# Substitutions in a minibinder against a DUF2695 protein

The target was a DUF2695 domain-containing protein from Nocardioidaceae.

Target sequence: MVDDGPGAQHVLDPQEGECVLCFAARAVAGLGCDGTPRWLERFVHVRVPPATGAVRRLSAAGECDCVVTGVRWTLVREQLVRDVHTDELSRPDRMPPCAGVRRTSGRPCRHWQRVRPGSRPVTPG

Starting binder sequence: NRLYRFAIRAYRNFFRAKLRRAKSPRLRRLIRRYMRLMDRAGDDYDAAYRIYEEYMREARRLQ

Here is the predicted structure of the unmutated complex.
């Protein structure tokens, strides 16, 4: 039986080698964000339970999975799409496959970079 | 710049999700106020950032 109903599954687990941010982005896309960092916390629980500070290293207090994966972290330039007519950079329609991390890693893979607090990813045009 | 639009959409998703969870009338009023400010900010990333940060400060005071 295929279980594909909305909200029928909120047990989505990281894949082998998948990093915390690729997992959270995939989970938000598939099952949504509930205003908490539930997917980051799920990653830690399943993959790296001793790393009790891992979510705090990725986020500020109160930030949800959407803000962490969409604002606090961004894809490195090599994984962004450039419109050749307008020069605009954008996130790809399909997320790139995770670059892979060690089984015990709570860190993002090399596709992600942190956005400095107060910084912007690009100057407005 | 589509990176700005992605980030602003994340902020809007944040507010919608927080409103779904909030039970306190005081907190719900705060969230709705900041959602309106975020909507009025449009594609202005600097405004969206300031609105989000101010919301976070005020929401912490209601705990």
């Amino acid at each position: 039986m295929v279980d594909d109903g909305p909200g029928a599954q909120h047990v989505l687990d990281p894949q082998e080698g998948e990093c915390v941010l690729c997992f959270a982005a995939r989970a938000v896309a598939g099952l949504g964000c509930d205003g908490t960092p539930r997917w980051l916390e799920r990653f830690v629980h399943v993959r790296v339970p001793p790393a009790t500070g891992a979510v705090r290293r990725l986020s500020a207090a109160g930030e949800c999975d959407c803000v962490v994966t969409g604002v606090r972290w961004t894809l490195v330039r090599e994984q962004l799409v450039r419109d050749v007519h307008t020069d605009e950079l954008s996130r790809p329609d399909r997320m790139p496959p995770c670059a892979g991390v060690r089984r015990t890693s709570g860190r993002p893979c090399r596709h992600w970079q942190r956005v400095r607090p107060g910084s912007r990813p690009v100057t407005p045009g | 710049n589509r990176l700005y639009r992605f980030a602003i959409r994340a902020y809007r998703n944040f507010f919608r999700a927080k409103l779904r969870r909030a039970k306190s009338p005081r907190l719900r009023r705060l969230i709705r106020r900041y959602m309106r400010l975020m909507d009025r900010a449009g594609d202005d990333y600097d405004a969206a950032y300031r609105i989000y940060e101010e919301y976070m400060r005020e929401a912490r005071r209601l705990q």

All structures and effects on binding described here were predicted by computation, and none was measured at the bench.

## Step 1: L3Y+F14I+D46W

The starting design was the first parent. In its first helix, L3 lay against target L80, L89 and S90, and F14 against target C64 and V67. In its third, D46 formed a salt bridge with target R120.

The combination was predicted to be strongly deleterious and was dropped. The variant could not be placed reliably on the target. Crowding or the loss of the charge pair may have contributed, but the effects could not be separated.

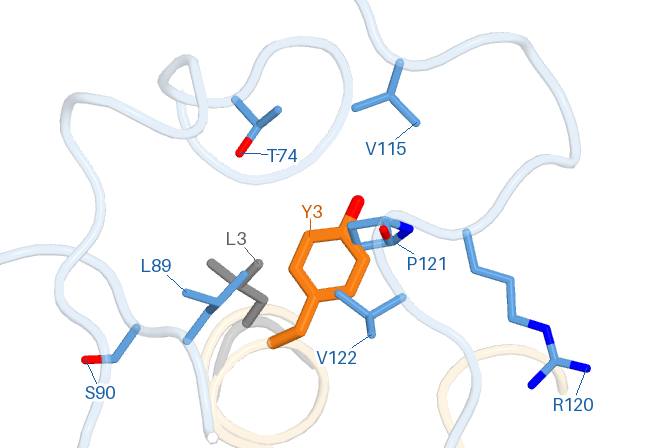
Binder L3Y overlaid on the parent's pose, with the old side chain gray, the new one orange, and target residues including L89, S90 and P121 blue. Each close-up shows one of several predicted models, with close polar atoms joined by dashes; the discussion ignores those that don't recur across predictions.

## Step 2: A17S

Binder A17, in helix 1, rested against target D34. Serine here was predicted to be deleterious, so alanine stayed.

S17 still touched D34. Elsewhere, binder Y52 gained a hydrogen bond to target E63, binder L3 reached target R91, and binder Y4 left target T123. These contacts did not explain the decline.

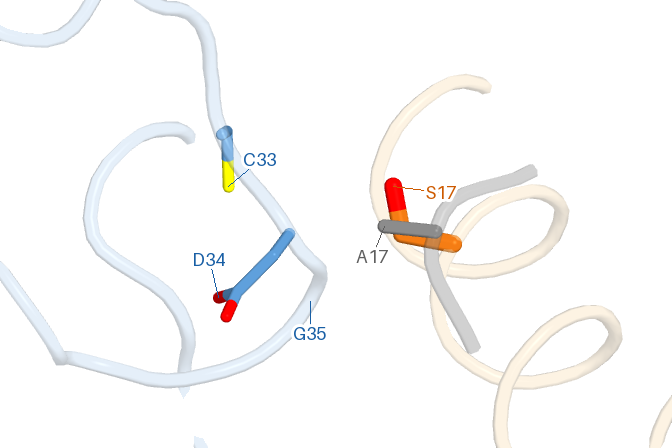
Binder A17S beside target C33, D34 and G35.

## Step 3: A17F+Y52F

This step enlarged binder A17, next to target D34, and removed the hydroxyl from Y52, a helix 3 residue touching target V67. The predicted effect was deleterious, and the parent was retained.

F17 spread across target C33, D34 and G35, and F52 touched target E63 as well as V67. However, binder R20 lost its hydrogen bond to the C33 backbone, and binder E53 came near the similarly charged E63. These costs may have outweighed the added packing.

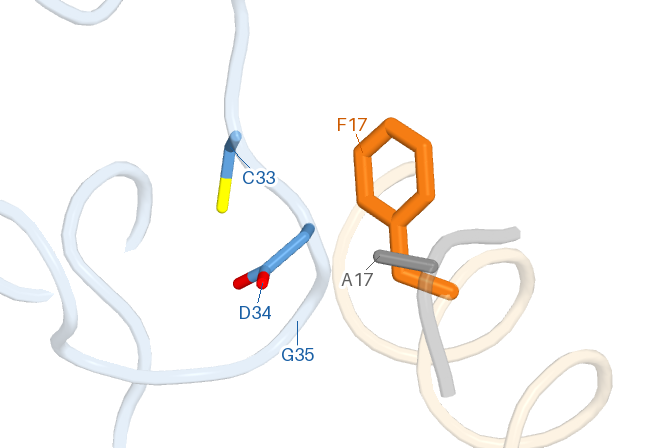
Binder A17F with target C33, D34 and G35.

## Step 4: A17K

Lysine replaced binder A17, putting a positive charge beside target D34. This substitution was predicted to be deleterious and was not kept.

K17 touched target D34 and G35 without forming a salt bridge, and binder R20 again lost its bond to target C33. A long side chain here may have disturbed the fit against this target loop.

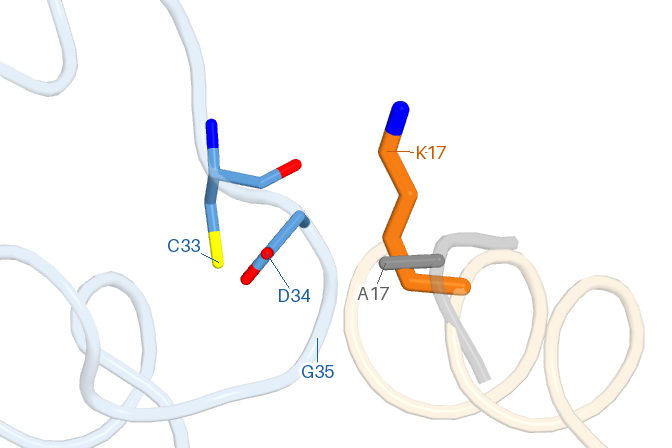
Binder A17K near target C33, D34 and G35.

## Step 5: R2L+Y4G+A17L

All three substitutions fell in binder helix 1, where R2 touched target S90, Y4 lay on target R120, P121 and T123, and A17 met target D34.

Together they were predicted to be highly deleterious, and the parent stood. No dependable model of the complex emerged. Glycine removed an aromatic surface and may have loosened the helix, although added bulk at position 17 was also a plausible cause.

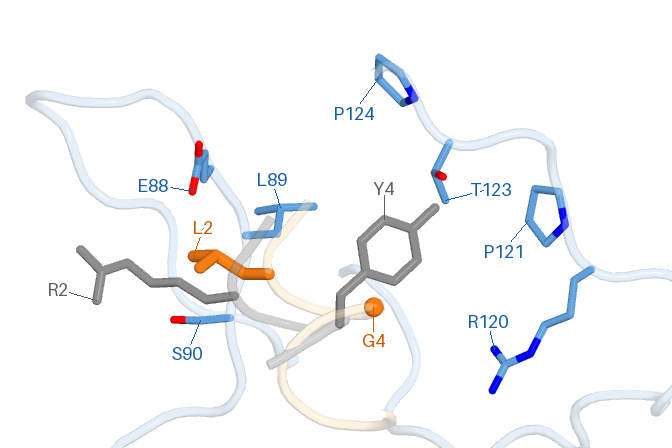
Binder R2L+Y4G among target residues including E88, S90, R120 and P121.

## Step 6: Y45N+M56L

In binder helix 3, Y45 sat against target R120 and P121, while M56 touched target G62. The pair of substitutions was predicted to be deleterious and was set aside.

The variant's position on the target was uncertain. Aromatic rings pack well against arginine and proline, so asparagine may have been a poor replacement, but M56L could also have mattered.

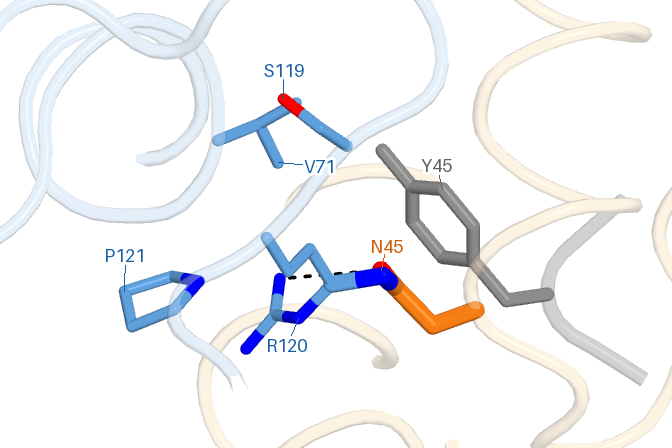
Binder Y45N with target V71, S119, R120 and P121.

## Step 7: N1Y+R2H+E53I

At the binder's N terminus, N1 grazed target E88, L89 and T123, and R2 touched target S90. In helix 3, E53 formed a salt bridge with target R72.

A strongly deleterious effect was predicted, leaving the parent in place. No reliable binding geometry was found. Isoleucine could not pair with the charge of R72, one possible reason among the three changes.

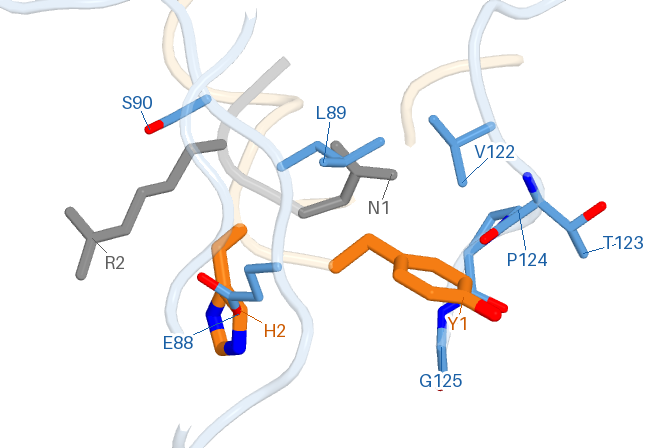
Binder N1Y+R2H overlaid on the parent's pose, near target E88, L89, S90 and T123.

## Step 8: A10W

Binder A10, midway along helix 1, set its methyl group against target C66. Tryptophan was predicted to be severely deleterious and was discarded.

The complex could no longer be modelled with confidence. The likeliest reason was that the large indole ring did not fit where the helix ran close to the target.

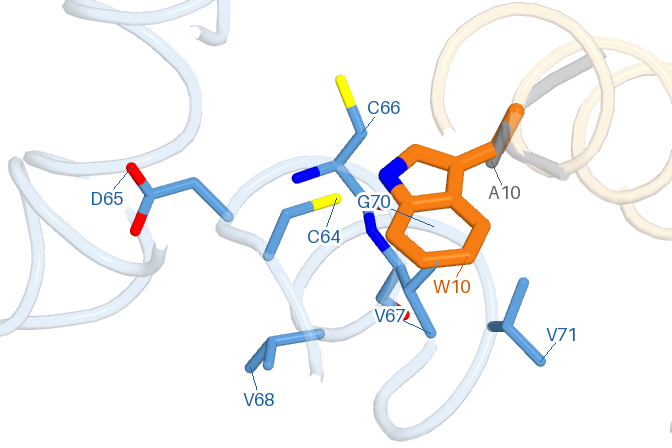
Binder A10W overlaid on the parent's pose, with target residues including C66, V67, G70 and V71.

## Step 9: Y4Q+Y52R

Two binder tyrosines were replaced: Y4, which touched target R120, P121 and T123, and Y52, which touched target V67. The change was predicted to be strongly deleterious, so both tyrosines stayed.

With no trustworthy placement, new contacts could not be assigned. Losing two aromatic surfaces, or bringing a charge to the nonpolar V67, may have been responsible.

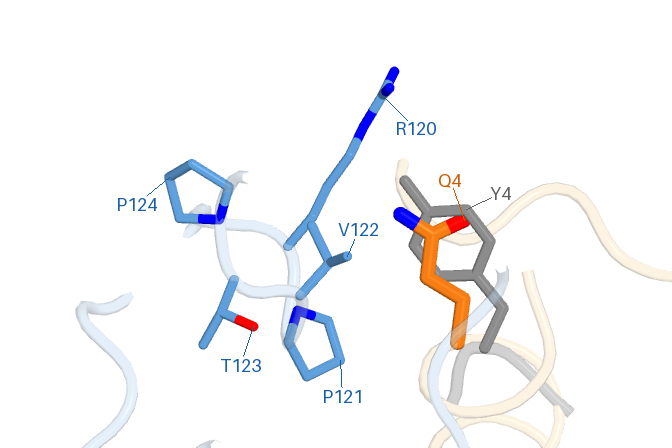
Binder Y4Q beside the target stretch from R120 to P124.

## Step 10: R2L+D46E

Binder R2 contacted target S90, and binder D46 paired with target R120. Replacing them was predicted to be roughly neutral, and the parent was kept.

L2 lay against target D83, E88 and S90, and its backbone hydrogen-bonded to E88. E46 only brushed R120 despite keeping the negative charge, while binder L3 and Y4 lost target L89 and T123, respectively. Gains and losses probably offset each other.

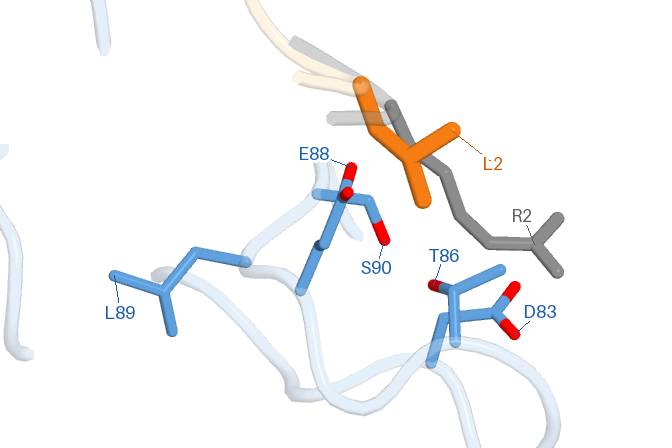
Binder R2L with target residues including D83, E88 and S90.

## Step 11: A10Y+K18R+Y49W

Binder A10 touched target C66, while binder K18 and Y49 hydrogen-bonded to the target backbone at G35 and G118, respectively. The three substitutions were predicted to be deleterious as a set and were not adopted.

Y10 touched target C66, G70 and V71 and hydrogen-bonded to R91. R18 added a bond to the target G62 backbone, and W49 moved onto target R72 and P117. The binder shifted, however, taking R2 off target S90 and L3 off target L80 and S90. Accommodating a ring at position 10 may have displaced the start of the helix.

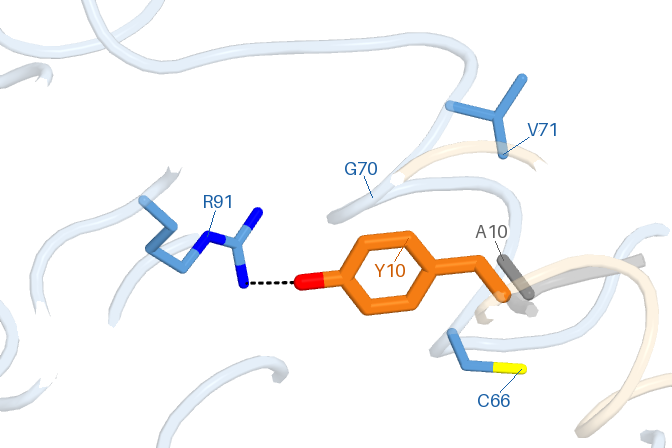
Binder A10Y with target C66, G70, V71 and R91.

## Step 12: Y11I

Binder Y11, in helix 1, leaned on target V71. Isoleucine was predicted to be strongly beneficial, and this variant became the parent.

I11 kept the V71 contact. Binder Y49 now also lay against target V71 and R72 and hydrogen-bonded to R72, while binder Y4 lost target T123. The smaller aliphatic side chain probably suited the valine and left room for Y49 to settle onto the target helix.

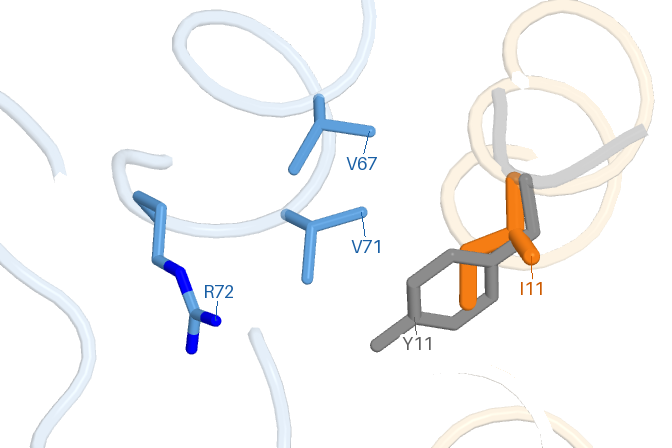
Binder Y11I beside target V67, V71 and R72.

## Step 13: R9Q+F14S+A17G

Along binder helix 1, R9 had no lasting contact with the target, F14 lay on target C64 and V67, and A17 touched target D34. The prediction for the combination was beneficial, and all three substitutions were carried forward.

Q9 made no stable contact either, and S14 and G17 only skimmed the target. Binder R21 gained packing against D34, while binder M56 left target G62. Less bulk may have let the helix sit more comfortably, though no substitution could be credited alone.

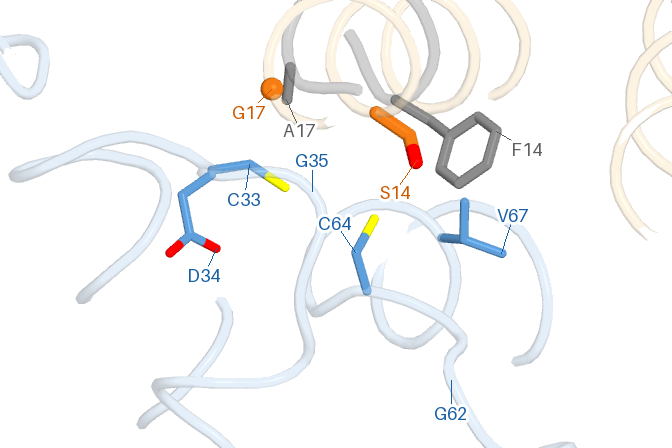
Binder F14S+A17G with target residues including D34, G35, C64 and V67.

## Step 14: Y4E+F15L

In the parent, Y4 rested on target R120 and P121 and hydrogen-bonded to R120. F15, also in helix 1, made no persistent target contact. This pair was predicted to be beneficial and gave the next parent.

E4 preserved the packing and formed a salt bridge with R120, and binder Y45 gained a hydrogen bond to the target S119 backbone. L15 stayed out of the interface. The new charge pair was a plausible reason, but F15L could have helped indirectly.

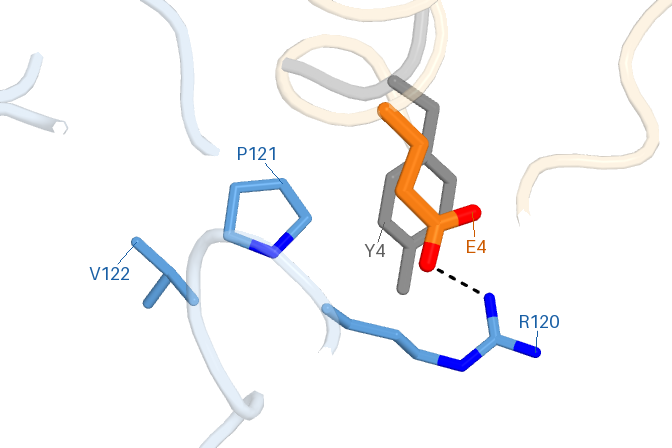
Binder Y4E next to target R120, P121 and V122.

## Step 15: A7G+R21T

In binder helix 1, A7 lightly touched target G70 and V71, while R21 formed a salt bridge with target D34 and lay against T36. The predicted result was about neutral, so the parent remained.

G7 kept the slight contacts, and T21 scarcely reached D34. Binder M56 regained target G62, while binder Y45 lost its bond to target S119. The D34 salt bridge appeared dispensable, or its loss was compensated.

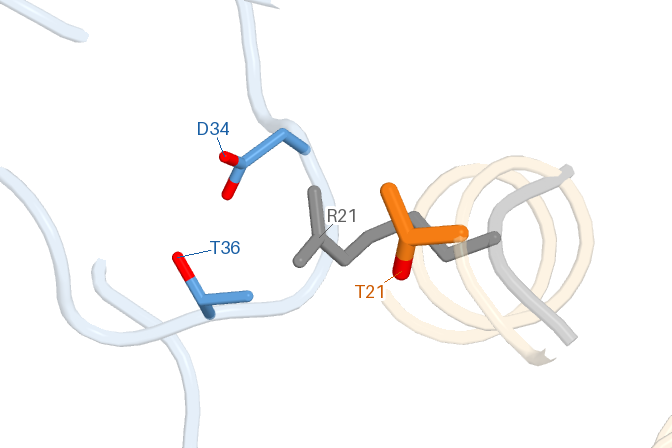
Binder R21T with target D34 and T36.

## Step 16: A7Y+I11W

Aromatic residues replaced binder A7, which grazed target G70 and V71, and binder I11, which sat on V71. They were predicted to be strongly deleterious and were rejected.

Y7 touched G70 and W11 touched V71, but binder R2, L3 and E4 lost packing against target E88, P121 and R120, respectively. The rings may have levered the start of helix 1 away, consistent with the preference for a smaller residue in step 12.

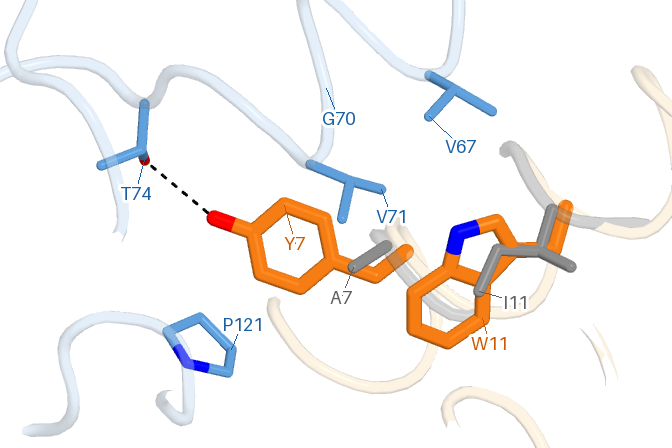
Binder A7Y+I11W with target residues including V67, G70, V71 and T74.

## Step 17: N1M+E4N

Binder N1 made only glancing contact with target E88 and V122. Binder E4 touched target P121 and held the salt bridge to R120. The substitutions were predicted to be essentially neutral and were not carried forward.

N4 lost the salt bridge, and binder Y45 lost its bond to target S119. Meanwhile, binder M1 and L3 formed backbone-to-backbone hydrogen bonds with target R91 and L89, respectively, which may have made up the difference.

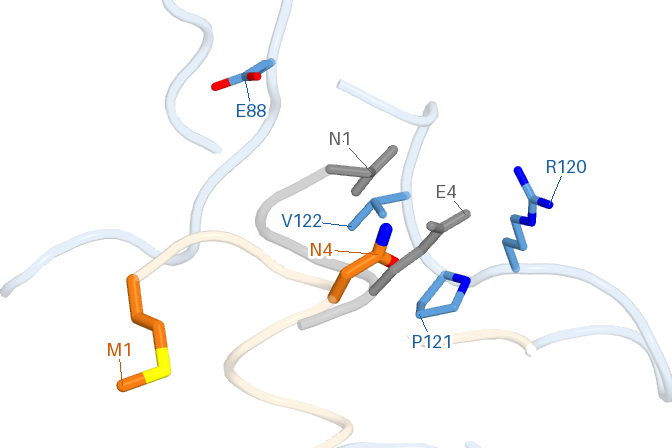
Binder N1M+E4N near target E88, R120, P121 and V122.

## Step 18: L3Q+S14H+M38L

Binder L3 nestled among target L80, L89, S90, P121 and V122. Binder S14 skimmed target G35, C64, C66 and V67, and M38, in helix 2, had no consistent target contact. The set was predicted to be highly deleterious, and the parent was unchanged.

Q3 hydrogen-bonded to target T74 and the R91 backbone but lost L80, L89 and P121. H14 pressed on target E63, C64 and V67, and L38 remained outside the interface. Lost hydrophobic packing at position 3, renewed bulk at 14, or both probably accounted for the result.

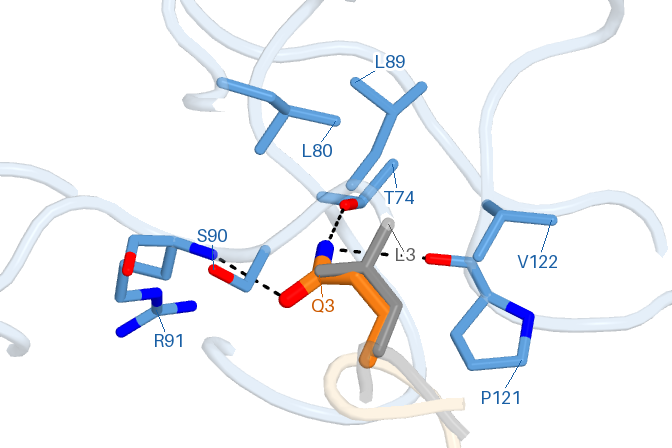
Binder L3Q among target residues including T74, L80, L89, R91 and P121.

## The final design and what the predictions favored

The best design came from step 14 and carried Y4E+R9Q+Y11I+F14S+F15L+A17G. Together these substitutions were predicted to be strongly beneficial relative to the start, and the interface was modelled with confidence.

Final binder sequence: NRLERFAIQAIRNSLRGKLRRAKSPRLRRLIRRYMRLMDRAGDDYDAAYRIYEEYMREARRLQ

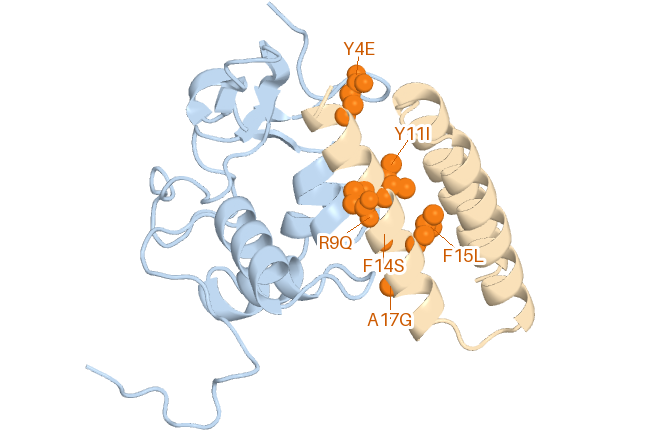
The final complex, with the target pale blue, the binder pale orange and side chains that differ from the start as orange spheres.

The predictions favored compact side chains where binder helix 1 met the target helix: alanine at 10 against target C66, and isoleucine at 11 against target V71. Y11I was the only gain traced to a single substitution. Small residues at 14 and 17 were favored as part of a combination. Nearer the N terminus, binder L3 supplied hydrophobic packing against target L80, L89, P121 and V122, and binder F6, never varied, covered target G70 and R91.

Helix 3 contributed tyrosines that both packed and hydrogen-bonded: Y45 at target S119 to P121, Y49 at target V71, R72 and G118, and Y52 at target E63 and V67. Binder acids met target arginines, E4 and D46 pairing with R120 and E53 with R72. Binder R5 and R21 paired with target E88 and D34, and binder K18 bonded to the target backbone. The salt bridges from positions 4, 21 and 46 were each lost in a neutral combination, so none of those appeared essential alone.

The predictions disfavored aromatic bulk at binder positions 10 and 11, and possibly 7, along with every residue tried at 17 that was larger than alanine. They also disfavored all variants replacing L3, E53 or a helix 3 interface tyrosine, though those changes never came alone. Overall, they favored a close-fitting first helix, with its leucine and the flanking tyrosines preserved, over larger side chains that merely added contacts.